The target is the signal recognition particle 9 kDa protein from Nematoda.

Target sequence: MTYFTNWDEFVKAVEKLHSMKPESCRFVTKYNHRDGKLSMKMTDDVVCVQFSTNQLQDVKRLEKLSASLMRSMVSFS

Starting antibody Fv, numbered sequentially along each chain: VH: EVQLVESGGGLVKPGGSLKLSCAASGFTISNTFMSWVRQSPEKRLEWVAEVLRLGGQKYYPDTLTGRFTISRDNAKNTLYLEMTSLRSEDTAMYYCASYFGGLDYWGQGTLVTVSA VL: DIVMTQSPSSLAVSVGEKVTMSCRSSQSFTDSYSRYYLLAWFQQKPGQSPKMLIYWASNRASGVPDRFTGSGSGTDFTLTISSVQAEDLAVYYCKQDELKSTFGGGTKLEIK

A model of the two together, with the target as the first chain:
Amino acid sequence: MTYFTNWDEFVKAVEKLHSMKPESCRFVTKYNHRDGKLSMKMTDDVVCVQFSTNQLQDVKRLEKLSASLMRSMVSFS
Amino acid sequence: EVQLVESGGGLVKPGGSLKLSCAASGFTISNTFMSWVRQSPEKRLEWVAEVLRLGGQKYYPDTLTGRFTISRDNAKNTLYLEMTSLRSEDTAMYYCASYFGGLDYWGQGTLVTVSA
Amino acid sequence: DIVMTQSPSSLAVSVGEKVTMSCRSSQSFTDSYSRYYLLAWFQQKPGQSPKMLIYWASNRASGVPDRFTGSGSGTDFTLTISSVQAEDLAVYYCKQDELKSTFGGGTKLEIK
């Protein structure tokens, strides 16, 4: 599992993982109530990339990315 | 059939500008990660620009930032590379490339020669 | 920037021989798991554009024969061709594919 601390690196990693194996990818958004962190993870069961944050500006970025990925994954045939 | 066709290369003097085009067919460029890669006469490969599908973010090597600009026209399904303040070390074959479905796709390249 | 160093710069082998070539990064990837999975190998045959063989260090791209194997960890990565064919005459490049990608200098494979 790879934890990213830089947003741009995380987005690029998600882009590349999803571009190569879109049908094998899953994403998960998780909120940890104990430390107040929101995380997003993308995996194909071999490679896993994750970004976590408790910063408001990053939460909004994660929401936009999640929505964009969800629309893309729903329109797959 | 997926195809990428580069154009716009040629001979230009140092300090000049040039805009390369990459016409795509068989897929929609707004749905993919797109990049430009150049190959010097010494056969060294160098990534020079890319634009992400997600969010449309653009990235460049530090040495090329401010001189090169990647863009795309989704209506024409065409990727561009605008180059300014050209130098002799920018002489190279310029390829556009994309990655999707477990495979990479490259054009055949367009030659840029920067010479006095 | 991360410098990728390939060795050897060239080699010549006979059809059927096993070939191993290496790619070394200037920075350790032991503290960054993502860098292992962003390493790719490319083949460029004479007069052709590059073609991806391996992505994420060890995954073969679509249509790539299983004689091509990518491996490695830390700073050291290897491309192995288990039984070289005549059509494998090419220059082979590694690439680290983080935010700001860099290529190695290439390994030229010749067939005796």

All structures and outcomes here are computed, not measured by experiment.

## Round 1

May I ask whether combining VH Leu52 to His, VH Leu54 to Gly, VL Tyr37 to Trp and VL Asp97 to Glu raises or lowers predicted binding?

It lowers it, so the starting design remains the running best. The original leucines pack around target Glu15, VL Tyr37 touches target Val47, and VL Asp97 pairs with target Lys16. The variant has no reliable pose, and no single swap can be blamed.

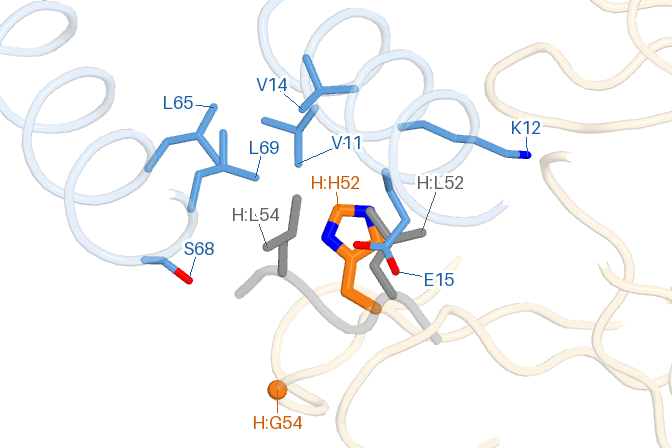
VH Leu52 to His and Leu54 to Gly, overlaid on the earlier pose near target Val11, Glu15 and Leu65, with old side chains gray, new ones orange and target residues blue. Only one of the repeated predictions is pictured each time, with dashes for its possible hydrogen bonds; only those that persist from model to model count as bonds in the text.

## Round 2

Does VH Leu54 to Phe reduce the predicted hold on the target?

No, it stays about level, and leucine remains. This CDR-H2 residue lies against target Glu15, Leu65 and Leu69. Phenylalanine is also hydrophobic, but its contacts cannot be modelled with confidence.

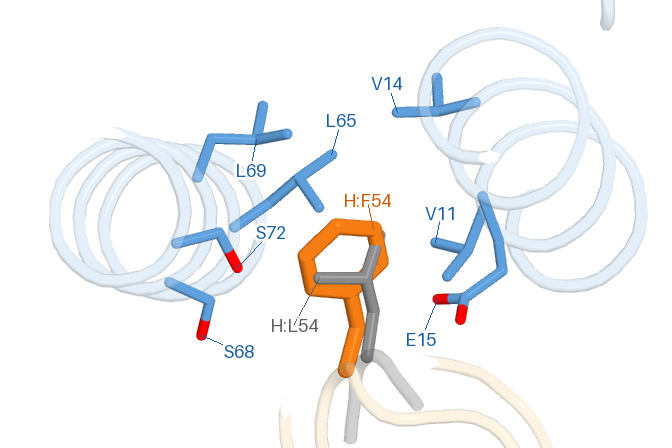
VH Leu54 to Phe, with target Glu15, Leu65 and Leu69.

## Round 3

Should I prioritize VL Tyr33 to Leu?

Not particularly; predicted binding is similar, and the swap is dropped. The pose shifts, and this CDR-L1 position trades target Thr2 for Ala13. Gains and losses elsewhere may cancel.

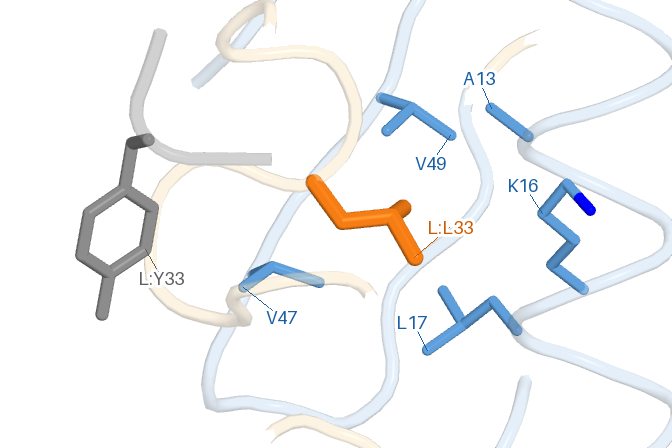
VL Tyr33 to Leu near target Ala13, Leu17 and Val47, with the old binder overlaid on the new pose.

## Round 4

Is the VL Ser101 to Glu variant expected to bind more or less tightly?

About equally, so serine stays. It only grazes target Lys12 from CDR-L3, and glutamate finds no lasting partner despite the complementary charge.

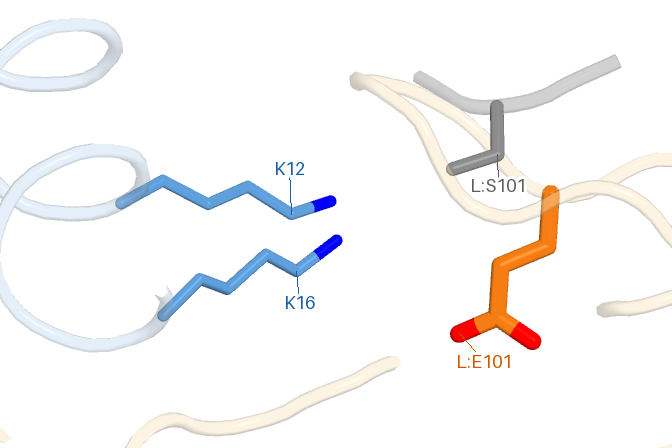
VL Ser101 to Glu, with target Lys12 and Lys16.

## Round 5

Do VH Phe33 to Tyr, VH Leu52 to Val, VH Gly102 to Thr and VL Tyr55 to His together loosen the predicted hold?

Yes, and all are discarded. Originally, VH Phe33 and Leu52 flank target Glu15, while the VH Gly102 backbone and VL Tyr55 engage target Met20. Without a dependable new pose, the cause is unresolved.

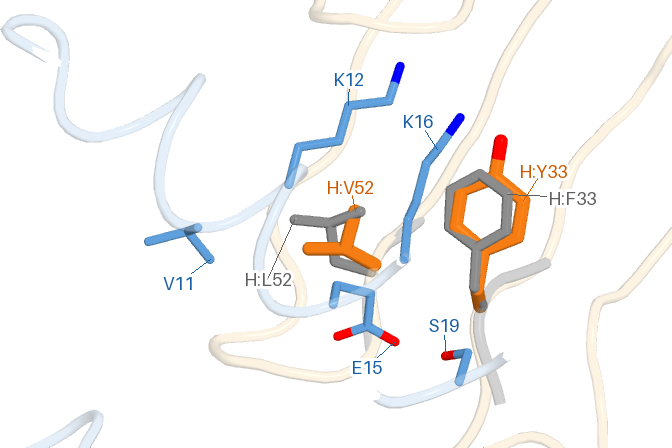
VH Phe33 to Tyr and Leu52 to Val, overlaid on the earlier pose near target Lys12, Glu15 and Lys16.

## Round 6

Is VL Leu99 to Arg worth prioritizing?

No; predicted binding falls, and leucine stays. It rests against target Asp8 and Glu9, and its backbone hydrogen-bonds to target Lys12. Arginine yields no trustworthy pose, suggesting that fit matters more here than matching the nearby acids.

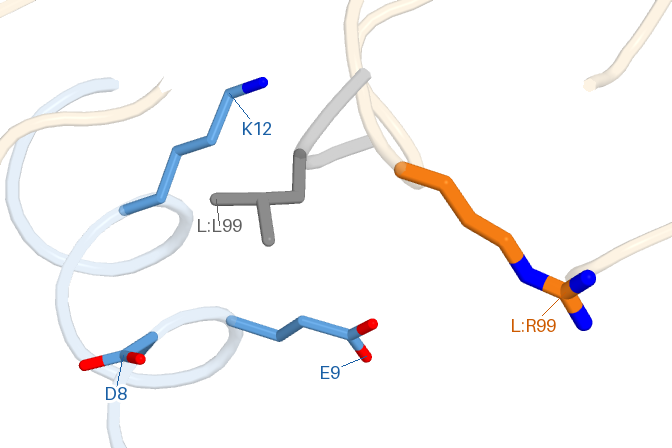
VL Leu99 to Arg, with target Asp8, Glu9 and Lys12.

## Round 7

May I ask how VH Tyr99 to Arg changes predicted affinity?

It weakens it and is rejected. This CDR-H3 tyrosine only brushes target Ser19 and Met20, and the variant's pose is uncertain, so contacts do not explain the loss.

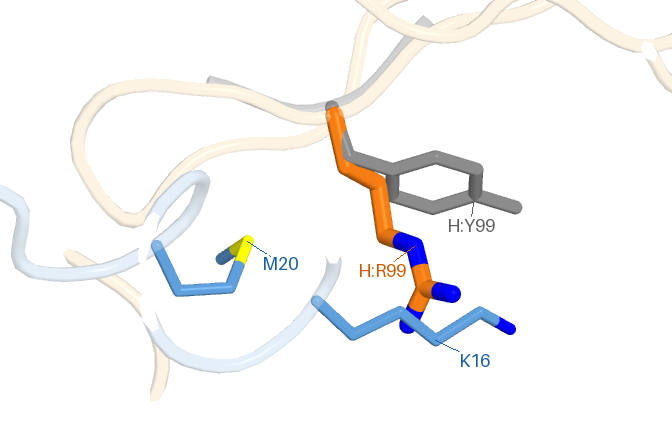
VH Tyr99 to Arg, overlaid on the earlier pose near target Lys16 and Met20.

## Round 8

Do VH Glu50 to Tyr, VH Phe100 to Thr, VL Asp97 to Tyr and VL Leu99 to Asp jointly reduce the modelled hold?

Yes, so none is kept. The acids that paired with target Lys12 and Lys16 disappear, and a new acid replaces the leucine beside target Asp8 and Glu9. VH Phe100 had made only glancing contact. Poorer charge matching is plausible, but no reliable pose confirms it.

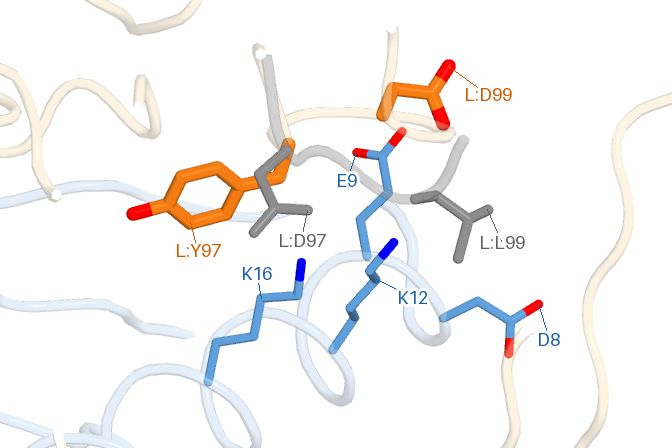
VL Asp97 to Tyr and Leu99 to Asp, overlaid on the earlier pose near target Asp8, Glu9, Lys12 and Lys16.

## Round 9

Should I prioritize combining VH Phe33 to Arg, VH Gly55 to Ile, VL Tyr33 to Asp and VL Tyr37 to Phe?

Yes; predicted binding rises, making this the running best. The pose shifts. Where glycine had no steady contact, VH Ile55 packs against target Val11, Lys64 and Leu65, with a backbone hydrogen bond to Ser68. VL Phe37 extends from target Val47 to Leu17 and Val49, and its backbone bonds to target Lys16.

VL Asp33 trades packing on target Thr2 for a hydrogen bond to the Met1 backbone. VH Arg33 still touches target Glu15 but sits near the like-charged Lys12. Added hydrophobic packing may drive the gain, though no swap is isolated.

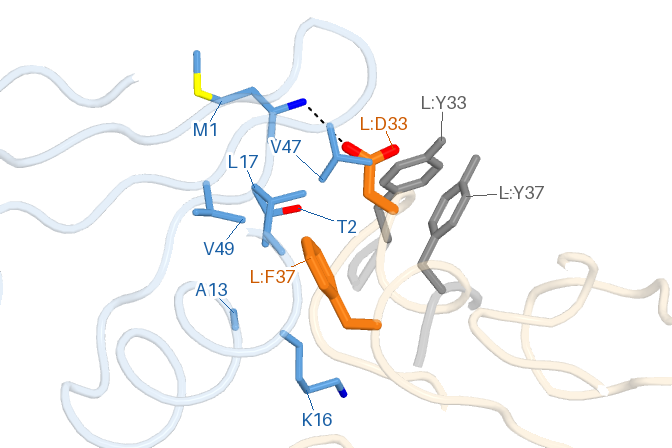
VL Tyr37 to Phe and Tyr33 to Asp near target Met1, Leu17, Val47 and Val49, with the old binder overlaid on the new pose.

## Round 10

Is the VH Gln57 to Glu variant predicted to bind more or less tightly than the running best?

Less tightly, so glutamine stays. From CDR-H2 it hydrogen-bonds to target Asp8 and touches Val11. Glutamate loses both contacts and probably repels Asp8.

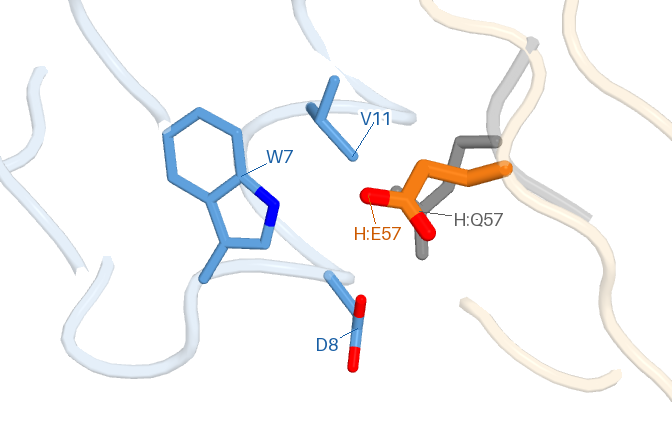
VH Gln57 to Glu, with target Trp7, Asp8 and Val11.

## Round 11

Does VH Glu50 to Phe weaken the predicted hold?

Yes, and it is dropped. This CDR-H2 glutamate forms a salt bridge with target Lys12. Phenylalanine can lean on the lysine but cannot balance its charge, a likely shortcoming of the earlier tyrosine too.

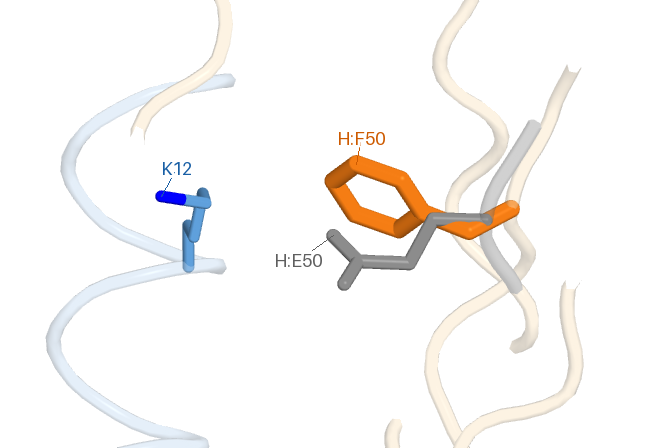
VH Glu50 to Phe, with target Lys12.

## Round 12

Does VL Tyr36 to Thr deserve priority?

No; computed binding falls, and tyrosine remains. Its ring reaches from CDR-L1 to target Val47, whereas the shorter threonine makes no steady contact. That lost packing may be the cost, although VH Gln57 also loses its contacts.

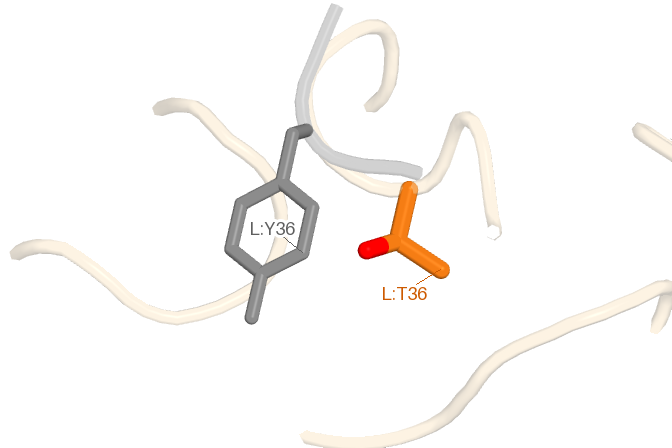
VL Tyr36 to Thr, with the old binder overlaid on the new pose and no target residue near enough to draw.

## Round 13

May I ask whether VL Ser34 to Val gives tighter or weaker predicted binding?

Tighter, and it joins the running best. Neither side chain at this CDR-L1 position steadily touches the target in this comparison, so contacts leave the gain unexplained.

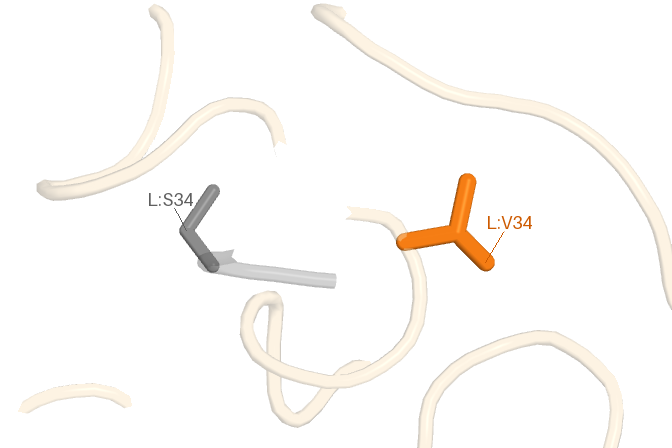
VL Ser34 to Val, with the old binder overlaid on the new pose and no target residue near enough to draw.

## Round 14

Does VL Glu98 to Lys reduce the expected hold?

No, the predicted hold becomes firmer, and the swap is carried forward. The CDR-L3 glutamate only skims target Lys12, while lysine packs against target Glu9. Opposite charges probably help, though no salt bridge appears. VL Val34 now reaches target Thr2, while VH Gln57 lets go of target Asp8 and Val11.

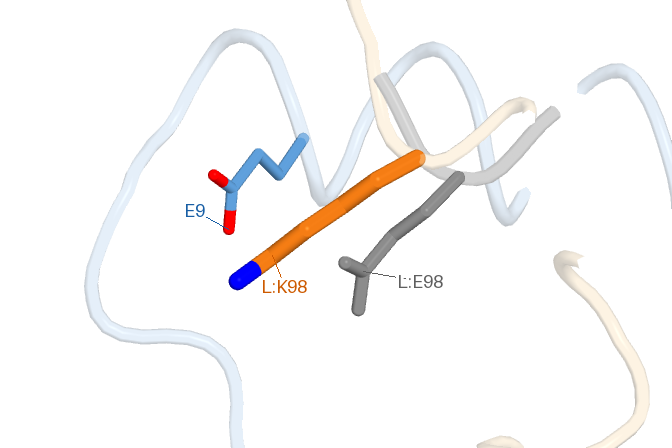
VL Glu98 to Lys, with target Glu9.

## Round 15

Should I prioritize combining VH Leu52 to Met, VL Leu38 to Ala, VL Leu99 to Phe and VL Ser101 to Val?

No; predicted binding declines, and the set is discarded. VH Met52 keeps target Lys12 and Glu15 but loses Val11, and nearby VH Leu54 loses target Val14. The three VL positions keep their contacts. Thinner CDR-H2 packing is one possible cause.

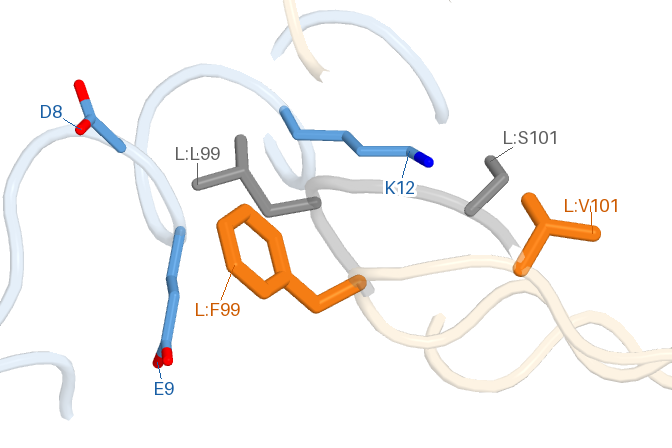
VL Leu99 to Phe and Ser101 to Val, with target Asp8, Glu9 and Lys12.

## Round 16

With VH Arg53 to His, VH Leu54 to Phe, VH Ile55 to Leu and VL Val34 to Ser, is predicted binding stronger or weaker?

About equal, so the running best stands. VH His53 loses the salt bridge to target Glu15 and the hydrogen bond to His18, while VH Phe54 adds packing on His18. VH Leu55 gives up target Val11, Leu65 and Ser68 but gains Trp7. VL Ser34 loses target Thr2 and Phe4. New contacts from VH Arg33 and Gln57 may help compensate.

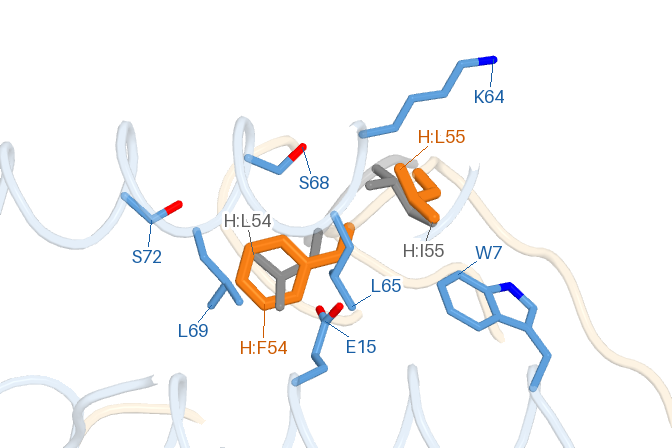
VH Leu54 to Phe and Ile55 to Leu, with target Trp7, Glu15, Lys64, Leu65 and Leu69.

## Round 17

Does VH Asn31 to Ser lessen the predicted hold?

No, it is essentially unchanged, and asparagine stays. Neither residue makes lasting target contact from this CDR-H1 position.

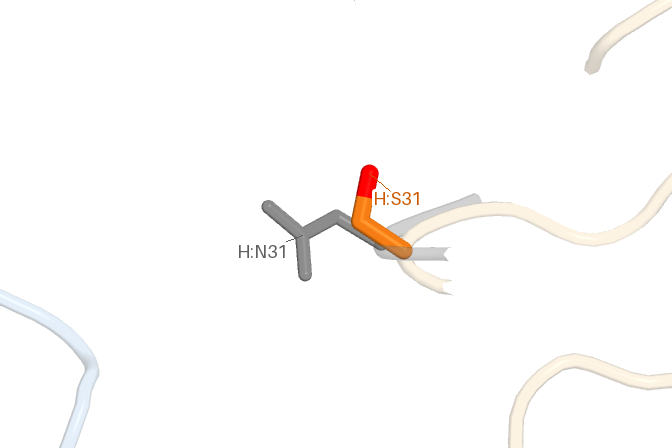
VH Asn31 to Ser, with no target residue near enough to draw.

## What the target wants

The overall best, from round 14, carries VH Arg33 and Ile55 with VL Asp33, Val34, Phe37 and Lys98. It is predicted to bind far better than the start, with moderate confidence in its interface.

Final design: VH: EVQLVESGGGLVKPGGSLKLSCAASGFTISNTRMSWVRQSPEKRLEWVAEVLRLIGQKYYPDTLTGRFTISRDNAKNTLYLEMTSLRSEDTAMYYCASYFGGLDYWGQGTLVTVSA VL: DIVMTQSPSSLAVSVGEKVTMSCRSSQSFTDSDVRYFLLAWFQQKPGQSPKMLIYWASNRASGVPDRFTGSGSGTDFTLTISSVQAEDLAVYYCKQDKLKSTFGGGTKLEIK

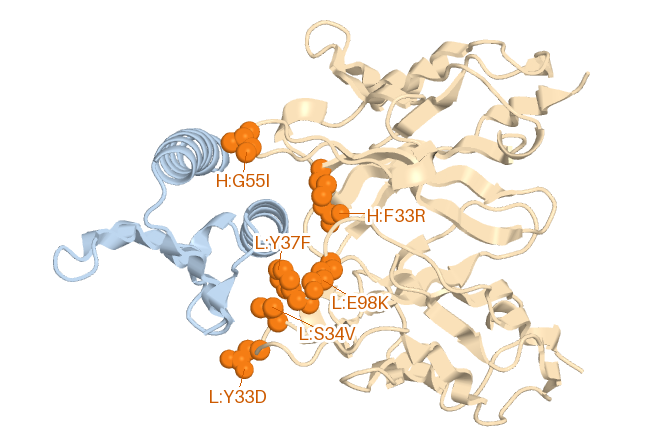
The final complex, with the target pale blue, the binder pale orange and side chains that differ from the start as orange spheres.

The predictions favor charge matching along the target helix bearing Asp8, Glu9, Lys12, Glu15 and Lys16. Acids at VH Glu50 and VL Asp97 meet the lysines, and VL Lys98 faces Glu9. VH Arg53 pairs with Glu15, though its replacement is tolerated alongside other swaps.

They also favor hydrophobic side chains at VH Leu52, Leu54 and Ile55, covering target Val11, Val14, Leu65 and Leu69. VL Phe37 supplies a ring against target Ala13 and Leu17, VL Val34 a small nonpolar group against target Thr2 and Phe4, and VL Leu99 an uncharged fit along target Asp8, Glu9 and Lys12.

The predictions argue against removing the acid at VH Glu50, adding one at VH Gln57, shrinking VL Tyr36 to threonine, or putting arginine at VH Tyr99 or VL Leu99.